The target is the flagellar secretion chaperone FliS from Nevskiaceae.

Target sequence: MSSAALDYYRATSAHAGVEAATPHKLVEMLYAGILERLITARGAIGHGDRQTKLRALSSALAIVEHLRLSLDHVSGGEIARNLDALYDYMGRRLLQANLHDDVDAIDELLDLTRRIKSAWDAIAPMA

Starting minibinder: NKIKELVEKFEEKYKEFLEEFKKGASKEKLIEIAREMVKILDEAHEAMVEEKKKGGDIPFEEIYKKYTFGLMIAVVLILSLD

The predicted pose of the binder on its target:
């Protein structure tokens, strides 16, 4: 099990002794984590910091793969397949950004992830 | 059992979301339904935490995966209207 997947399980488990955030908040934090890592990687490419780039993109990929592995294709049908394809695309673009220092791929991922997170935030319960 | 009632309530709200989406409901209406789904899941989370304090054995991971998946579907459908 990847480090990101293990961290996700621990964050959602109250019996681990950690006061868990709500499920909506936890997923919000995963999308925020992808954004943070993309921003970090973009800056690292600009400064020639290969090791920071590799850590950031690898971590972002682990988060995307975790989201992808949590899909329920049995109950989700065509929509789950579409979401799977979206996460697969994101994973492939992350690999391209890493291999070629492709800032355009990072900017596309930032735009896509911001759109998803904005919609996720819009469904947060009203205070 | 409270947890079972909340899980069933979430499933009914999710079905309502899908039905309204198929009927062409507005983005604003769909967001309202999705907010209700999140509220129900948050209540279920609190009920599961309370049951764990009483010594119950609650499959948190299984429940969270299934219902956060439903919310991800709702978000993708809302985005498709942009």
């Amino acid at each position: 099990m990847s480090s990101a997947a293990l961290d996700y399980y621990r964050a959602t488990s109250a019996h681990a002794g950690v006061e868990a955030a709500t499920p909506h908040k936890l997923v919000e934090m995963l999308y925020a984590g992808i954004l943070e890592r993309l921003i970090t990687a973009r800056g690292a490419i600009g400064h020639g910091d290969r090791q920071t780039k590799l850590r950031a993109l690898s971590s972002a990929l682990a988060i995307v793969e975790h989201l992808r592995l949590s899909l329920d294709h049995v109950s989700g049908g065509e929509i789950a397949r579409n979401l799977d394809a979206l996460y697969d695309y994101m994973g492939r673009r992350l690999l391209q950004a890493n291999l070629h220092d492709d800032v355009d791929a990072i900017d596309e991922l930032l735009d896509l992830t911001r759109r998803i997170k904005s919609a996720w935030d819009a469904i947060a319960p009203m205070a | 059992n409270k947890i079972k009632e909340l899980v069933e309530k979430f499933e009914e709200k999710y079905k309502e979301f899908l039905e309204e989406f198929k009927k062409g409901a507005s983005k604003e209406k769909l967001i309202e339904i999705a907010r209700e789904m999140v509220k129900i899941l948050d209540e279920a989370h609190e009920a599961m935490v309370e049951e764990k304090k009483k010594g119950g054995d609650i499959p948190f991971e299984e429940i969270y995966k299934k219902y956060t998946f439903g919310l991800m579907i709702a978000v993708v459908l809302i985005l498709s209207l942009d």

All structures and effects here were predicted computationally, with nothing measured in a lab.

The first step was K52L in binder helix 2, where the lysine only grazed target A14. Predicted affinity decreased, so the starting design remained the reference, the best design so far. The complex could not be modelled reliably, leaving the leucine's contacts unknown. Possibly a hydrophobic side chain was a poor fit at the rim of the interface.

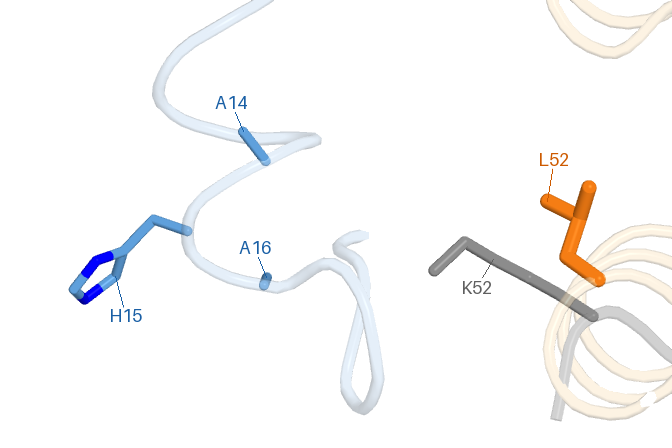
K52L near target A14, H15 and A16, with the old side chain in gray, the new one in orange and target residues in blue. Each close-up shows one of several predicted models, with close polar atoms joined by dashes; only those that persist from model to model count as bonds in the text.

Next came L41S, also in helix 2, replacing a leucine that rested against target P23. Predicted affinity was far higher, and this variant became the reference. The serine hardly reached P23, but binder H45 gained hydrogen bonds to the backbone of target E19 and A21 and packed against A21. The leucine's bulk had probably kept this part of the target from settling against the helix.

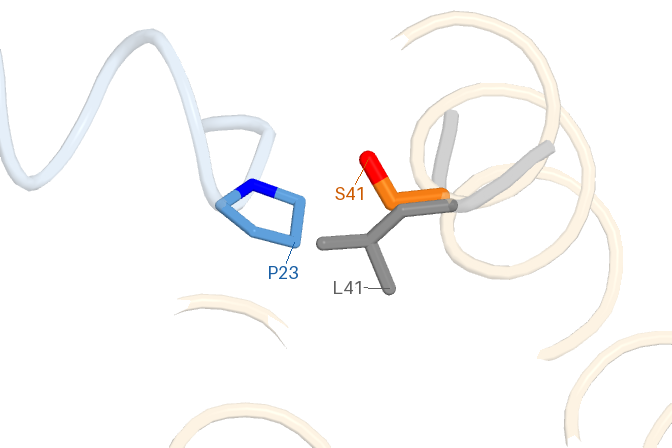
L41S beside target P23.

In helix 3, K65E reversed the charge of a lysine that brushed target L69 and S70. The replacement was predicted to be harmless but offered no gain, so it was not kept. The glutamate found no lasting partner on the target, suggesting that the sign of the charge mattered little here.

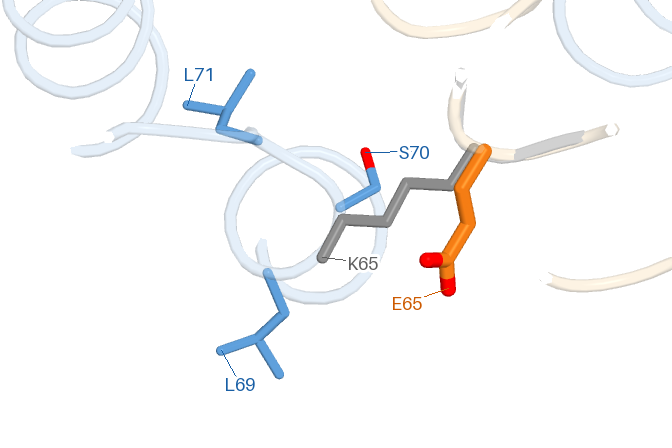
K65E with target L69, S70 and L71.

F60W enlarged a helix 3 aromatic that lay against target V18 and E19. Predicted affinity stayed about level, and the reference kept its phenylalanine. The tryptophan contacted target A14 instead, while binder H45 swapped a backbone hydrogen bond from target E19 to A20. Binder K52 lost its salt bridge to target E19, and binder Y64 its hydrogen bond to the target V18 backbone. This stretch of the target apparently adjusted to the larger ring without net benefit.

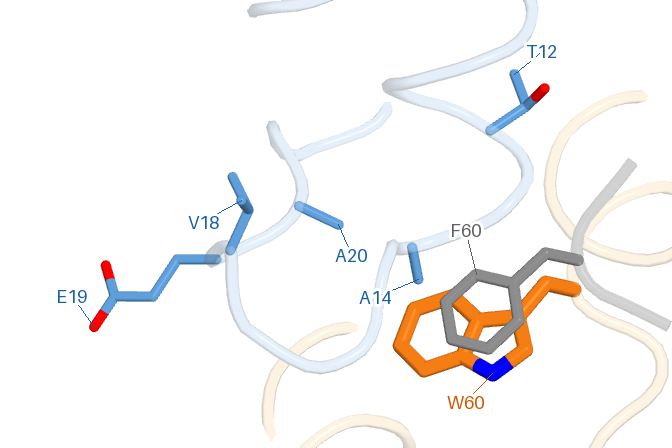
F60W among target T12, A14, V18, E19 and A20.

The following step, Y67L, replaced a helix 3 tyrosine that leaned on target P23. This variant outperformed the reference in silico and took its place. The leucine still touched P23, while binder Y64 moved a backbone hydrogen bond from target V18 to T22. Binder K52 lost its salt bridge to target E19, and binder T68 its contact with P23. A smaller side chain may have let the target's T22 and P23 sit more comfortably, outweighing those losses.

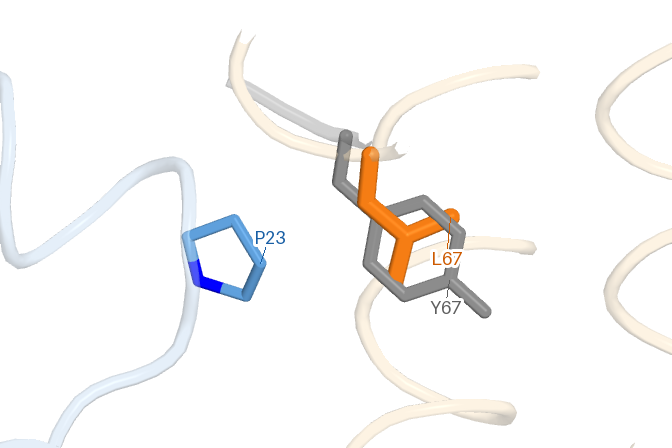
Y67L next to target P23.

With L41S and Y67L in place, I73Y was tried at a helix 3 isoleucine that contacted target I79. It made little difference to predicted binding and was set aside. The tyrosine hydrogen-bonded to the backbone of target D72 and spread across G76, I79, A80 and L83. Binder F69, however, gave up target G76 and A80 while picking up S70, so the new ring seems largely to have taken over surface that its neighbor already covered.

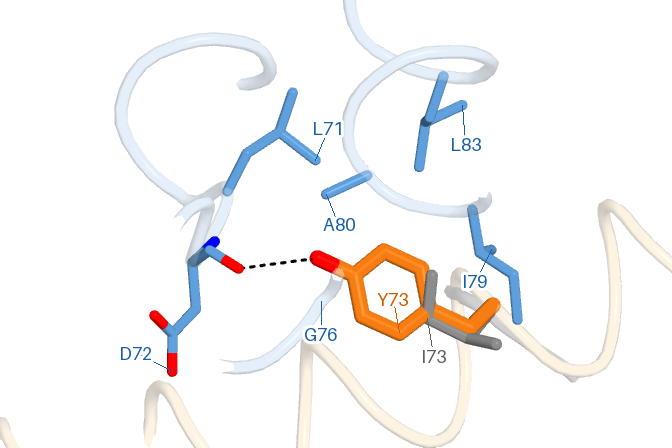
I73Y with target L71, D72, G76, I79, A80 and L83.

K65I returned to binder position 65, whose lysine now rested on target S70. This replacement was predicted to diminish binding, and the lysine stayed. The isoleucine only skimmed S70. Binder F69 shifted from target D72 and G76 toward V74, and binder M72 lost target Y87. Since glutamate had been tolerated, the site may prefer a flexible polar side chain to a β-branched hydrophobic one.

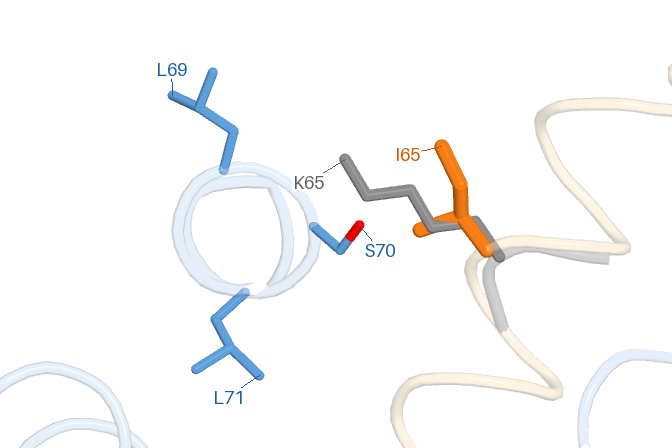
K65I alongside target L69, S70 and L71.

Farther along helix 3, V76A trimmed a valine that sat against target L83. Predicted affinity increased, and the replacement joined L41S and Y67L in the reference. The alanine still reached L83, and binder K52 gained contact with target E19, although binder M72 lost target L83 and binder L79 lost target R115. These contacts do not clearly explain the gain. Alanine's stronger helix propensity, or an easier fit between the helices, could have contributed.

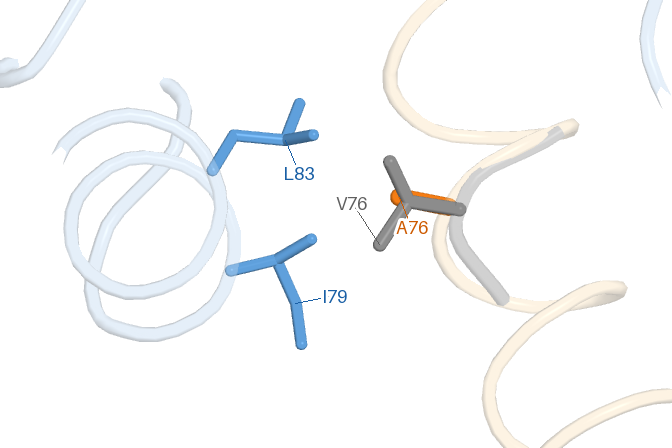
V76A facing target I79 and L83.

L71Y put an aromatic ring in helix 3 where the binder's leucine touched target H24 and W120. Predicted affinity was much lower, and the variant was dropped. The tyrosine kept both partners and added target P23, and binder T68 and M72 also gained contacts, but binder Y64 lost its hydrogen bond to the target T22 backbone. The ring was probably too large for this spot and disturbed the fit around it, despite touching more of the target.

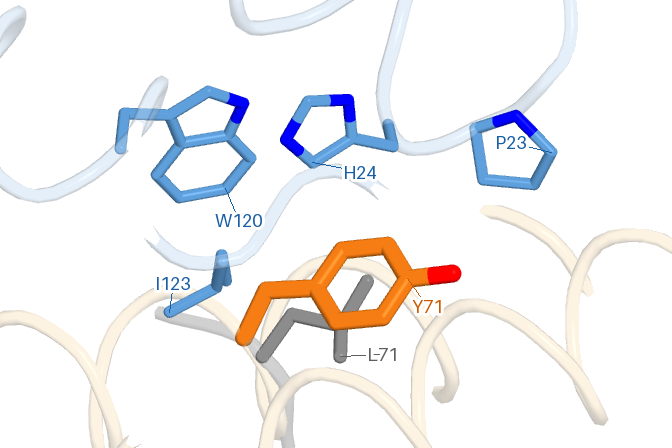
L71Y amid target P23, H24, W120 and I123.

Back in helix 2, K52R exchanged the lysine, now lying against target E19, for another basic residue. The effect on predicted binding was negligible, so the reference stood. The arginine held no consistent target contact, while binder M72 regained target L83. Together with K52L, this suggested that a polar side chain suited the position but that its contact with E19 was dispensable.

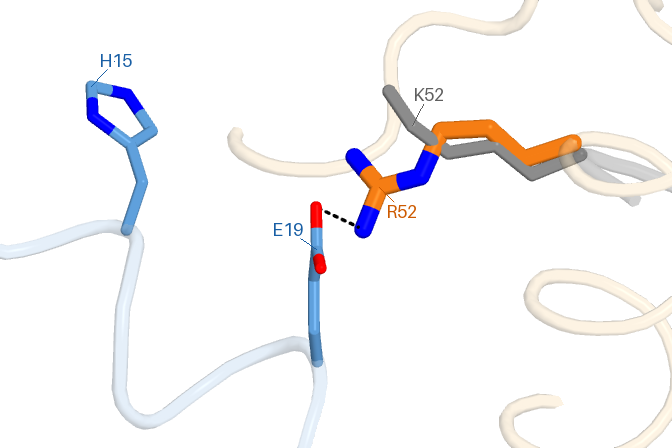
K52R near target H15 and E19.

S41A removed the hydroxyl from the binder serine that lightly touched target P23. The two versions performed alike in silico, and serine was retained. The alanine had no persistent contact with the target. The large benefit of L41S therefore most likely came from making room, with little owed to the hydroxyl.

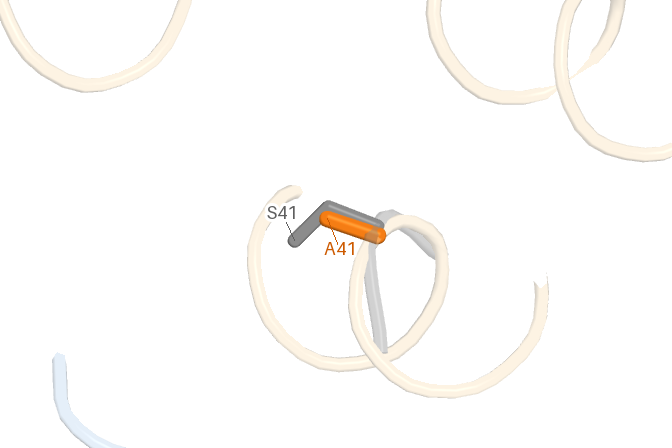
S41A, with no target residue close enough to be drawn.

The next replacement was R35Y in helix 2, where the arginine hydrogen-bonded to the backbone of target A122 and lay along I123. It was predicted to be harmful and was not carried forward. The tyrosine moved onto target A124 and P125 without that hydrogen bond, and binder I31 lost its contact with A122. Arginine is a good donor to exposed carbonyls near the end of a helix, a role the tyrosine apparently could not fill.

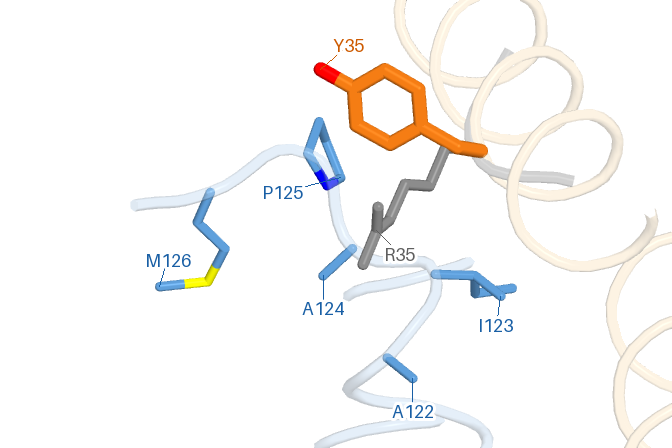
R35Y with target A122, I123, A124, P125 and M126.

One turn away, V38F enlarged a binder valine nestled among target H24, I123 and P125. Predicted affinity decreased sharply, so valine remained. The phenylalanine also reached target W120 and A124, and binder D42 gained a hydrogen bond to H24, but binder I31 and A34 came away from target A122 and I123, respectively. The ring probably acted as a wedge, lifting that part of helix 2 off the target.

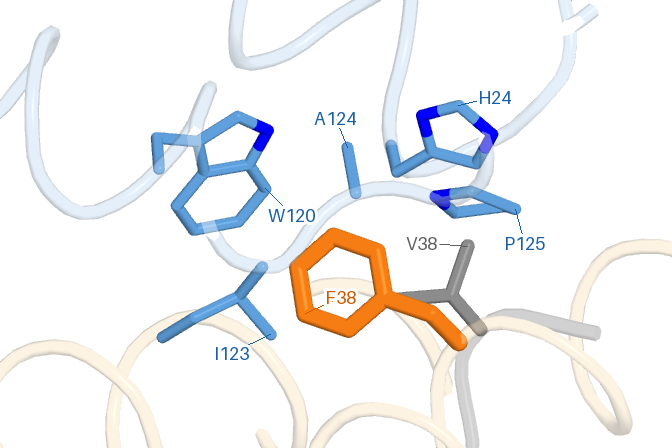
V38F among target H24, W120, I123, A124 and P125.

H45S shortened a helix 2 histidine that hydrogen-bonded to the backbone of target V18 and A21 and touched E19, A21, T22 and P23. The variant underperformed the reference in silico and was discarded. The serine kept only P23. Binder K52 and F60 both lost target E19, and binder Y64 lost its hydrogen bond to target T22. The histidine seems to have held this target segment in position for several other binder residues.

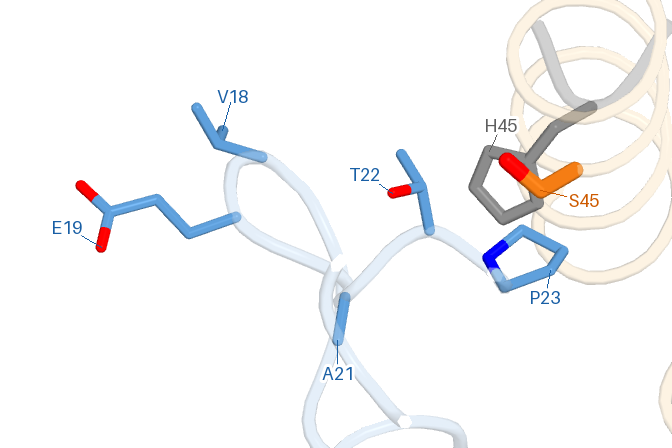
H45S with target V18, E19, A21, T22 and P23.

L71I swapped the binder leucine contacting target H24 and W120 for its isomer. Predicted affinity was essentially unchanged, and the reference kept leucine. The isoleucine held W120 but not H24, and binder I31 slipped off target A122. Set against L71Y, this suggested that the position tolerated different branching as long as the side chain stayed aliphatic and of moderate size.

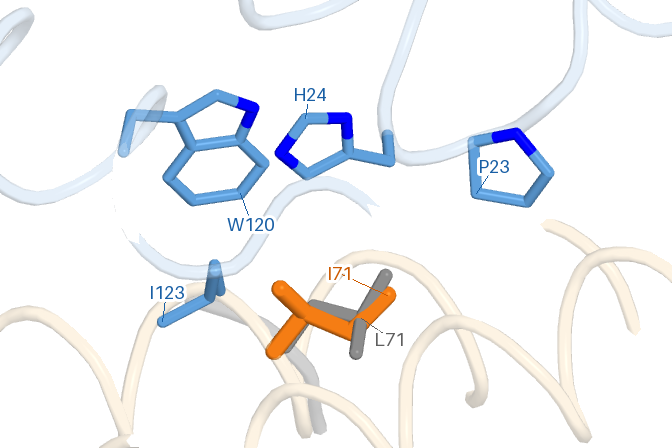
L71I beside target P23, H24, W120 and I123.

L67N placed a polar amide where the binder's leucine met target P23. This was predicted to be harmless, though not helpful, and leucine stayed. The asparagine made only glancing contact with P23, while binder D42 gained a hydrogen bond to target T22. With leucine and asparagine performing similarly, the earlier gain here plausibly came from removing the tyrosine's bulk.

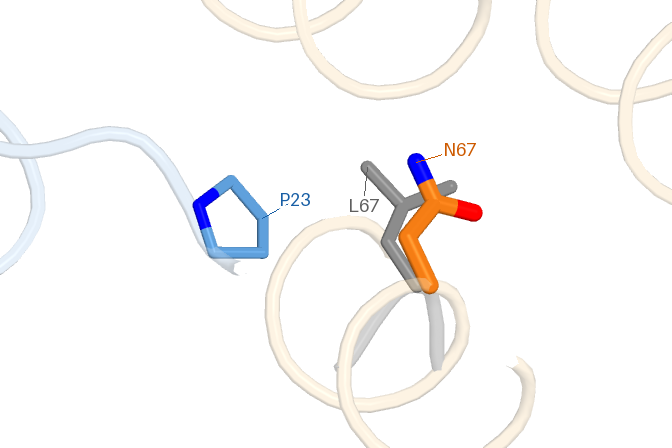
L67N next to target P23.

D42Q replaced a helix 2 aspartate resting on target T22 with a longer, neutral residue. Predicted binding scarcely moved, and the replacement was not adopted. The glutamine likewise touched T22, and binder M72 picked up target L83. The negative charge did not appear to be needed.

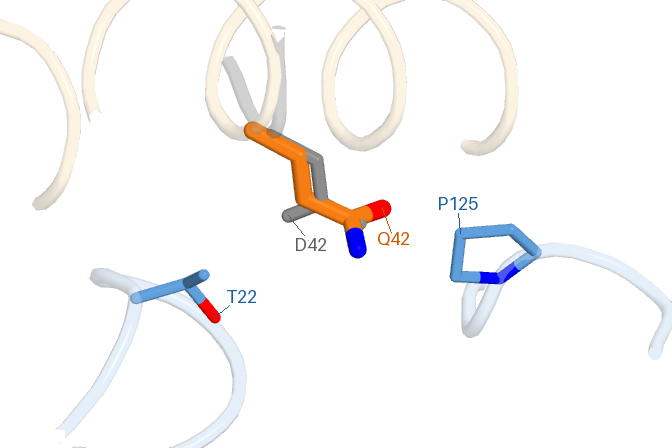
D42Q with target T22 and P125.

The best design overall carried L41S, Y67L and V76A. Its interface was modelled with confidence, and its predicted affinity was far higher than that of the starting design.

Final sequence: NKIKELVEKFEEKYKEFLEEFKKGASKEKLIEIAREMVKISDEAHEAMVEEKKKGGDIPFEEIYKKLTFGLMIAVALILSLD

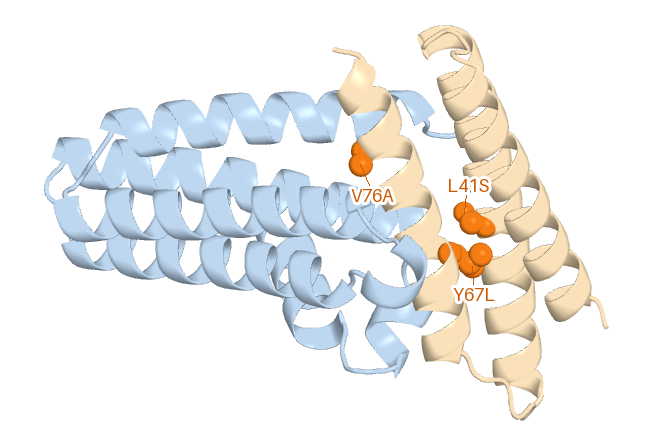
The whole final complex, with the target in pale blue, the binder in pale orange and the side chains changed by L41S, Y67L and V76A as orange spheres.

Against FliS, the predictions favor a binder that hydrogen-bonds to the target backbone between V18 and T22 while leaving room around P23. Binder H45 and Y64 supplied those bonds, with F60 packing alongside. The room appeared to come from a small residue at binder position 41, serine or alanine, and a modest one at 67, leucine or asparagine.

On the target surface from A119 to P125, the predictions favor moderately sized aliphatic residues in the binder, valine at 38 and leucine or isoleucine at 71, plus R35 to reach the target A122 backbone. Opposite target L83, they favor alanine over valine at binder position 76. Binder F69, M72, V75, L77 and L79 added hydrophobic packing in the model, though none of them was varied.

The predictions argue against aromatic rings at binder positions 35, 38, 67 and 71, leucine at 41, shortening H45 to serine, and hydrophobic replacements for the lysines at 52 and 65. Extra contacts from a larger side chain never clearly raised predicted affinity in this series, whereas each retained replacement made a side chain smaller.